The target is an HPr family phosphocarrier protein from bacteria.

Target sequence: MEFRASFVINNKLGLHARPAAKLAKLACAYKAQVFLVRAGQMADAKSVLDILTLACPPGTNLEVVAKGPDAEEAIEAILKLVKEKFGEE

Starting nanobody, numbered sequentially along the chain: QWQLVESGGGLVQAGGSLRLSCTASGFTFRNAIAGWYRQTAGNEREWVALIDPDGRIVYADSVKGRFTISRDNAKNTVYLQMNSLKPEDTAVYYCTALVRVGPDGYAEYWGQGTPVTVSS

Computed backbone of the complex, before any changes:
Amino acid sequence: MEFRASFVINNKLGLHARPAAKLAKLACAYKAQVFLVRAGQMADAKSVLDILTLACPPGTNLEVVAKGPDAEEAIEAILKLVKEKFGEE
Amino acid sequence: QWQLVESGGGLVQAGGSLRLSCTASGFTFRNAIAGWYRQTAGNEREWVALIDPDGRIVYADSVKGRFTISRDNAKNTVYLQMNSLKPEDTAVYYCTALVRVGPDGYAEYWGQGTPVTVSS
């Protein structure tokens, strides 16, 4: 089953290496496949390398797509992490 | 104290080649995500090539087939071989390393940058 959500990167430094690592670690806790999508470019949300290739400055609109048994939970957790600005300002 | 030192930049004609080097001290590339970003005036840094500890490599679409990243752990050095250079490759090239510093943390290291100019 597939779930989708959209969000905006609001932390001051964007989706740089530390937020990317936190996002990948969180996504890895779920069985679902999880992807981030920016302007048609898809990245594996469980891969710090892939996330970095999206090159998301502050204000970037992203979509998260999750497929699998815990897909909805994975999306909810990711949206919470984004809302918390990855523990940054 | 840590340091990343880039070298190998300069002026080259279109179609030419350059090899960038980045040597770390105070930490090791062995377990780092490492690689290269570049920046043109007035723009944000953009990734060029990255290599992770398992040896997985990614390239930006604009450099695929022309640039090659490699790592020499014995020399604690990451290289970027840049072939078939285009004027669009003109930028300041920055070495970076992302090093795990505990169960939940990463340290980001950046070099001072090395200018590359590709003349038409």

All structures here are computed predictions, and each outcome is judged from the modelled interface rather than measured.

Q: The starting nanobody is the first reference. It has no reliable placement on the target, so its contacts are unknown. What happens when its CDR3 loop takes Y106R and E108D?

A: The pair is predicted to be harmful and is not kept. An aromatic ring gives way to a positive charge and an acid is shortened, but the variant cannot be placed reliably either, and neither mutation can be blamed alone.

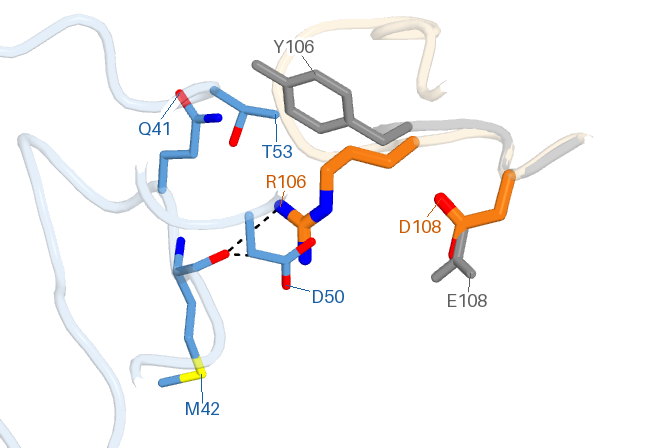
Y106R and E108D near target Gln41, Met42, Asp50 and Thr53, with the old binder laid onto the new pose (old side chains gray, new ones orange, target residues blue). These views use one predicted model apiece and draw its polar contacts as dashes; a bond that most other predictions lack is treated as absent in the text.

Q: Binder Arg56, in CDR2, has no known partner. How does R56L, which trades its charge for a branched hydrocarbon, compare with the reference?

A: This mutation is predicted to be harmful, and Arg56 stays. The binding geometry remains uncertain, so no contact explains the result.

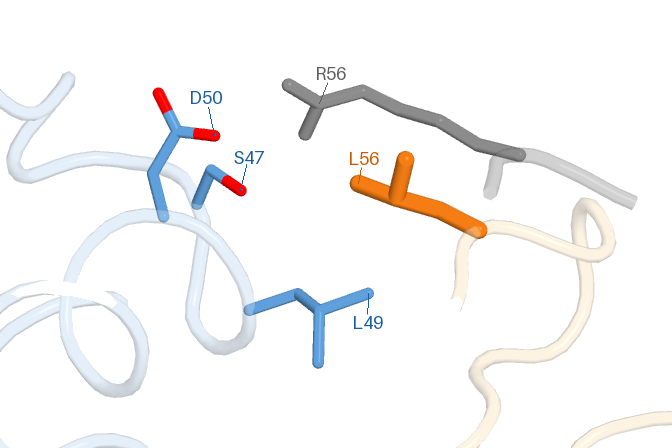
R56L with target Ser47, Leu49 and Asp50.

Q: L50F puts a ring into CDR2, while E108I removes an acid from CDR3. With neither original residue located on the target, what do you expect?

A: Together they are predicted to be harmful, and both are dropped. The variant is more hydrophobic, yet still finds no well-defined site.

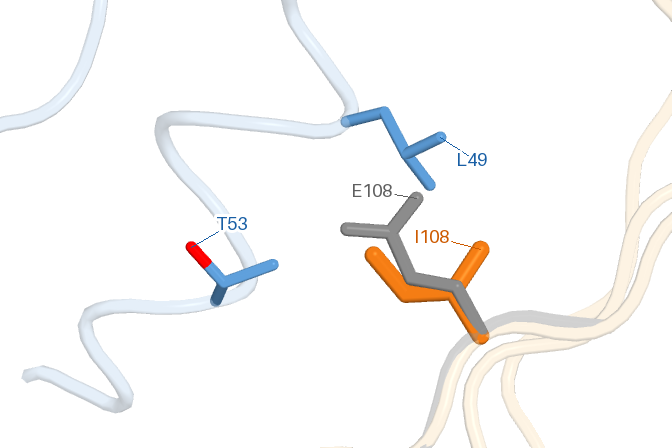
E108I near target Leu49 and Thr53, with the old binder laid onto the new pose.

Q: R56Y and Y106R exchange an arginine and a tyrosine between CDR2 and CDR3, leaving the net charge as it was. How does this variant fare?

A: The exchange is predicted to be harmful, so the reference stands. Each mutation alters a position changed in an earlier losing variant, but their separate effects and their contacts are unknown.

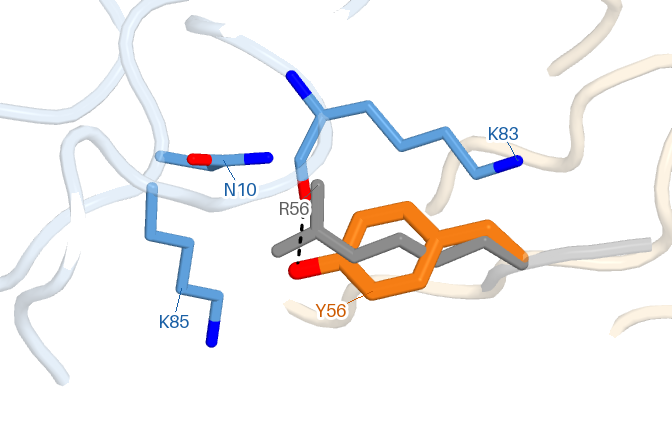
R56Y near target Asn10, Lys83 and Lys85, with the old binder superimposed on the new pose.

Q: D52I replaces the binder's Asp52, in CDR2, with a nonpolar side chain. What is the effect?

A: Isoleucine is predicted to be harmful here, and Asp52 is retained. Aspartate often supports a turn by hydrogen bonding to nearby backbone, although the complex is too uncertain to show whether that matters.

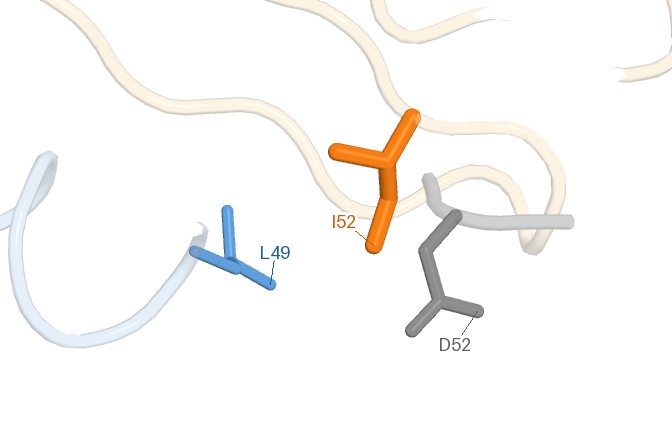
D52I with target Leu49.

Q: What if the binder's flexible, charged Arg56 becomes a broad aromatic residue, through R56W?

A: The variant is set aside, as the mutation is predicted to be harmful. Leucine and tryptophan have each lost to arginine, which suggests that this position gains nothing from hydrophobicity. There are no dependable contacts to say why.

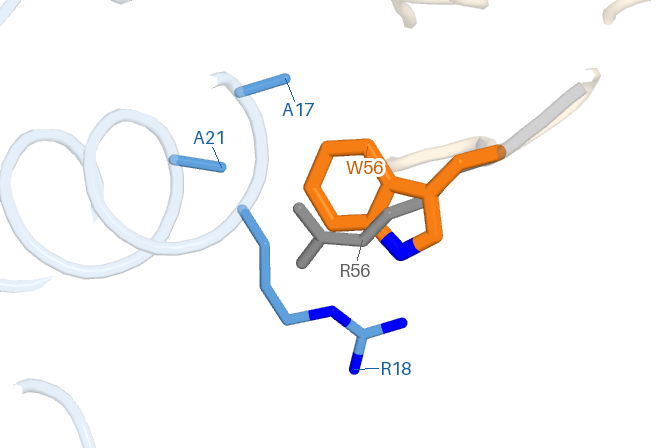
R56W near target Ala17, Arg18 and Ala21, with the old binder laid onto the new pose.

Q: E108L turns the acidic Glu108 of CDR3 into a hydrocarbon of roughly similar size. How does that compare?

A: It is predicted to be harmful, leaving the reference unchanged. Because this mutation comes alone, it hints that the carboxylate is useful, though no target partner can be assigned.

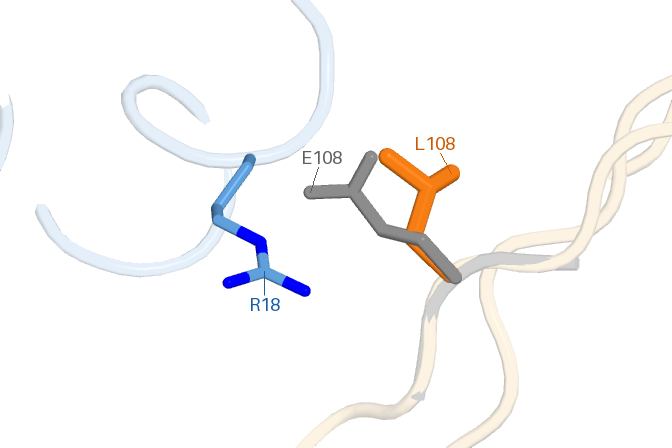
E108L near target Arg18, with the old binder superimposed on the new pose.

Q: Binder Val58 is a short, branched CDR2 residue with no established contacts. What follows from enlarging it with V58W?

A: The larger residue is predicted to be harmful and is not adopted. Crowding is a possible cause, but the unresolved placement makes that a guess.

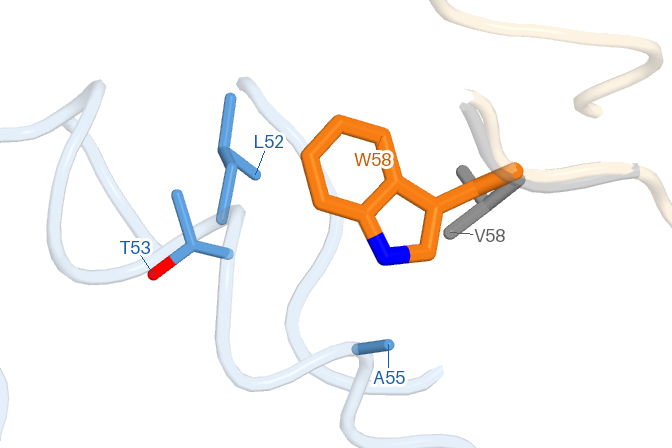
V58W near target Leu52, Thr53 and Ala55, with the old binder laid onto the new pose.

Q: E108P removes the charge of binder Glu108 and also restricts the CDR3 backbone. What does it do?

A: Proline is predicted to be harmful, so glutamate stays. Again no trustworthy complex emerges. Every variant that replaces Glu108 has lost, which would fit a need for both its charge and its reach.

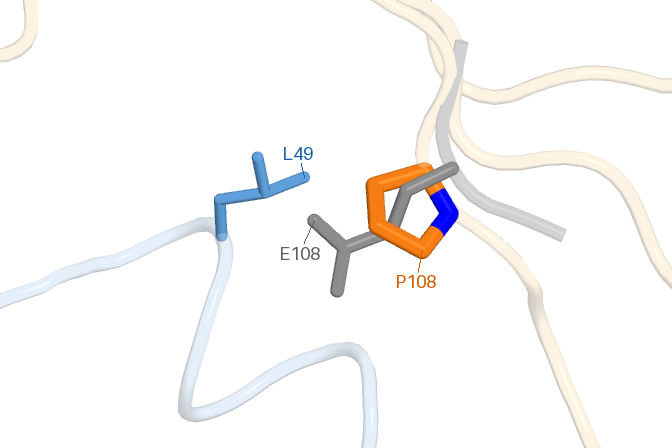
E108P near target Leu49, with the old binder superimposed on the new pose.

Q: V58A trims the binder's Val58 to a single methyl group. How does this variant fare?

A: The mutation is predicted to be helpful, and the variant becomes the reference. The nanobody now has a credible placement, with Ala58 just grazing target Leu49 and Thr53. Alanine beats valine and valine beats tryptophan, so a small side chain probably lets CDR2 settle against this target helix.

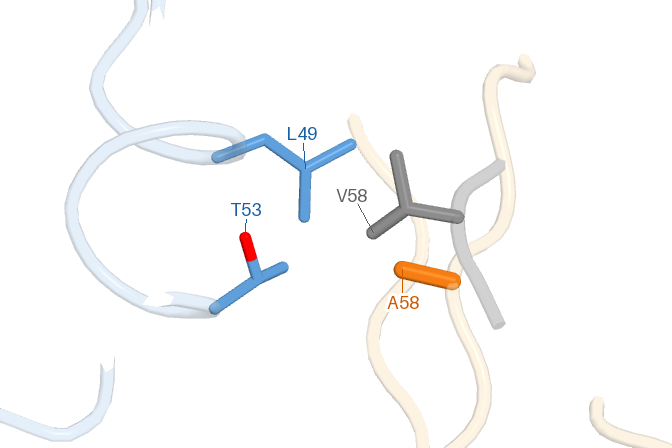
V58A with target Leu49 and Thr53.

Q: Binder Gly105, in CDR3, makes only glancing contact with target Lys25. What is the effect of G105D?

A: Aspartate is predicted to be helpful and joins V58A in the reference. Asp105 forms a salt bridge with target Arg18. The target helix here carries Arg18, Lys22 and Lys25, so the gain likely comes from bringing a negative charge to a positive surface.

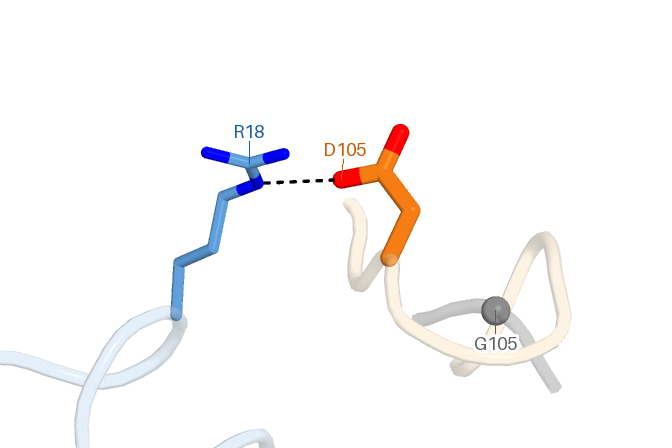
G105D with target Arg18.

Q: Binder Asp105 pairs with target Arg18. What happens with D105K, which gives it a longer, positive side chain?

A: Reversing the charge is predicted to be harmful, and Asp105 remains. Lys105 holds no lasting contact with the target. The salt bridge is gone, and the basic helix probably repels the lysine, in keeping with the preference for aspartate over glycine.

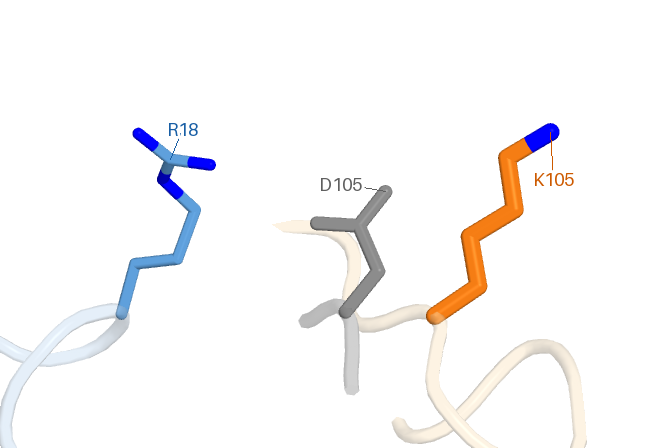
D105K with target Arg18.

Q: Binder Leu50 rests against target Leu49 and Leu52, while Asp104 in CDR3 lies along target Lys25 and forms a salt bridge with it. What do L50I and D104W do together?

A: They are predicted to be very harmful, and neither is carried forward. The nanobody loses its well-defined placement. Tryptophan cannot replace the charge pairing with Lys25, and isoleucine, which branches closer to the backbone, may fit the target leucines less well. Either or both could be responsible.

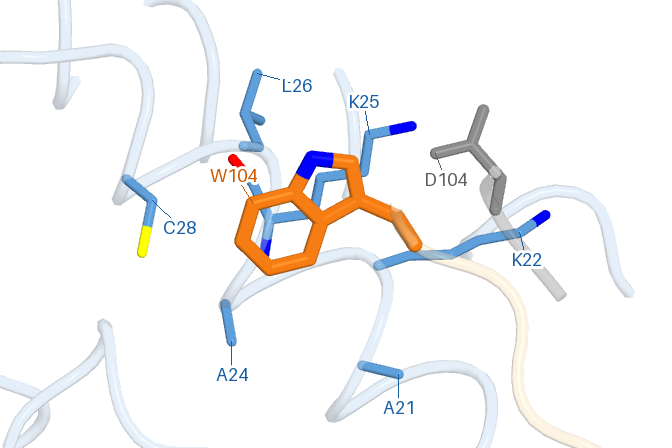
D104W near target Ala21, Lys22, Ala24, Lys25, Leu26 and Cys28, with the variant laid onto the reference pose.

Q: Binder Leu50 touches target Leu49 and Leu52, and Arg100 in CDR3 sits near target Lys25, another positive residue. How does a variant with L50F and R100G compare?

A: This combination is predicted to be harmful, so the reference holds. Phe50 meets the same leucines, while Gly100 has no consistent partner. Any relief of charge repulsion is apparently outweighed, perhaps because the ring fits less well or because glycine loosens CDR3. The two effects cannot be separated.

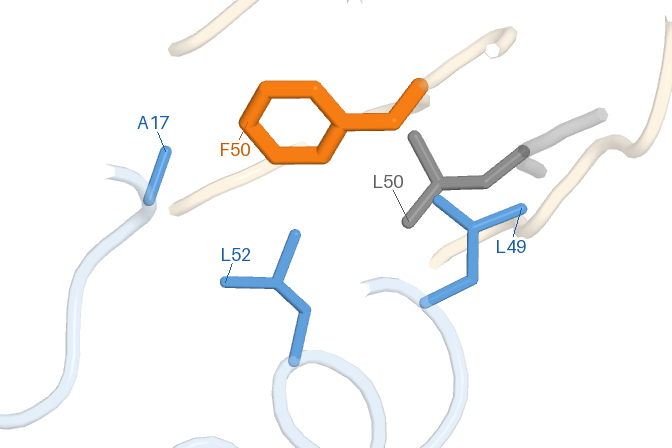
L50F with target Ala17, Leu49 and Leu52.

Q: Binder Ile33, in CDR1, contacts target Val48, and Tyr106, in CDR3, lies against target Ala21. What follows from I33L and Y106W?

A: The pair is predicted to be very helpful, and both mutations enter the reference. Leu33 reaches target Leu49 and Leu52 as well as Val48. Trp106 covers target Ala21, Lys22 and Lys25, and its backbone hydrogen bonds to Arg18. Binder Glu108, though unchanged, gains a hydrogen bond to the backbone of target Arg18.

Leucine's shape probably suits the hydrophobic patch better, while the broad indole can lie over a small alanine and the hydrocarbon stems of the lysines. Neither mutation was tried alone, so the gain belongs to the pair.

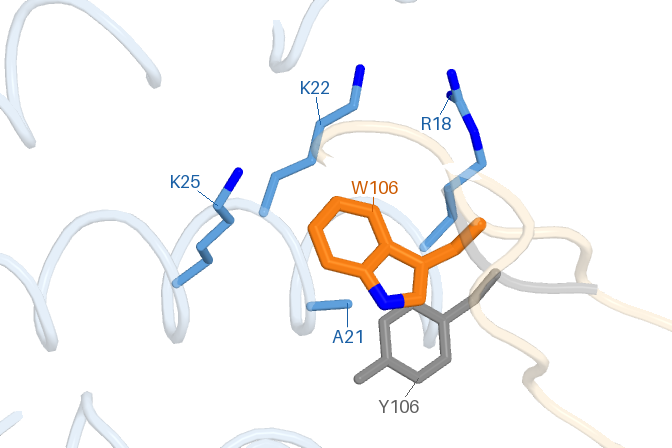
Y106W with target Arg18, Ala21, Lys22 and Lys25.

Q: Binder Asp52 touches target Leu49. Binder Glu108 sits against target His16 and Ala17, hydrogen bonding to His16 and to the backbone of Arg18. What is the effect of D52M with E108F?

A: These mutations are predicted to be very harmful and are discarded. The complex can no longer be modelled reliably. Phenylalanine cannot make the glutamate's hydrogen bonds, a likely cause that agrees with the other losses at position 108. D52M may contribute too, since nonpolar isoleucine also lost at position 52.

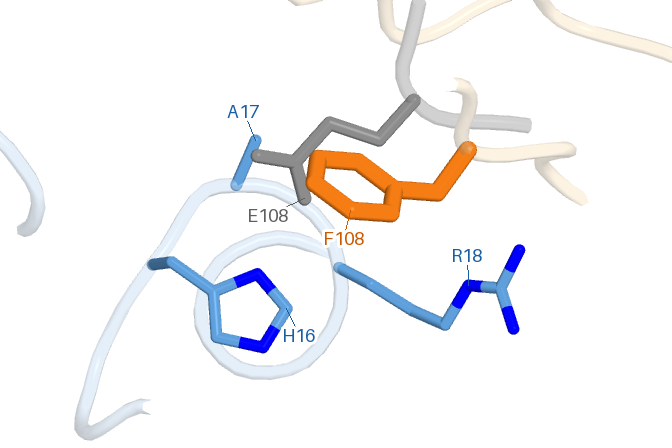
E108F with target His16, Ala17 and Arg18.

The best design overall carries I33L, V58A, G105D and Y106W. It is predicted to be far better than the starting nanobody, and its interface is modelled with confidence.

Final sequence: QWQLVESGGGLVQAGGSLRLSCTASGFTFRNALAGWYRQTAGNEREWVALIDPDGRIAYADSVKGRFTISRDNAKNTVYLQMNSLKPEDTAVYYCTALVRVGPDDWAEYWGQGTPVTVSS

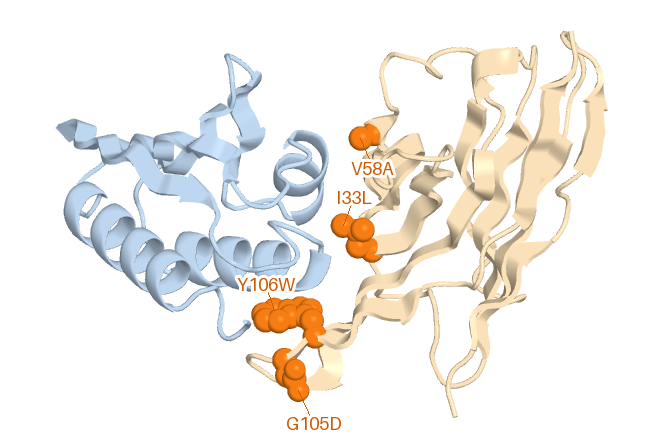
The whole final complex, with the target pale blue, the binder pale orange and the side chains that differ from the start as orange spheres.

The predictions favor a binder that meets the target's hydrophobic helix, at Val48, Leu49, Leu52 and Thr53, with well-fitted nonpolar side chains. Leucines at binder positions 33 and 50 cover this patch, with a small alanine at 58. Binder Asp52 also touches Leu49, and framework Trp47 lies against Thr53 and hydrogen bonds to its backbone.

Against the target's basic helix, they favor a large aromatic residue flanked by acids in CDR3. Binder Trp106 spans Ala21, Lys22 and Lys25, while Asp104 and the backbone of Pro103 engage target Lys25. Binder Glu108 hydrogen bonds to His16 and the Arg18 backbone, and binder Leu98 rests on neighboring Ala17. Aspartate is also preferred at 105, although its salt bridge to target Arg18 is not among the final design's contacts.

The predictions argue against tryptophan at binder position 58, a positive charge at 105, hydrophobic replacements for Asp52 or Arg56, and giving up Glu108. Replacing Leu50, Arg100 or Asp104 also looks unfavorable, though that evidence comes only from paired mutations.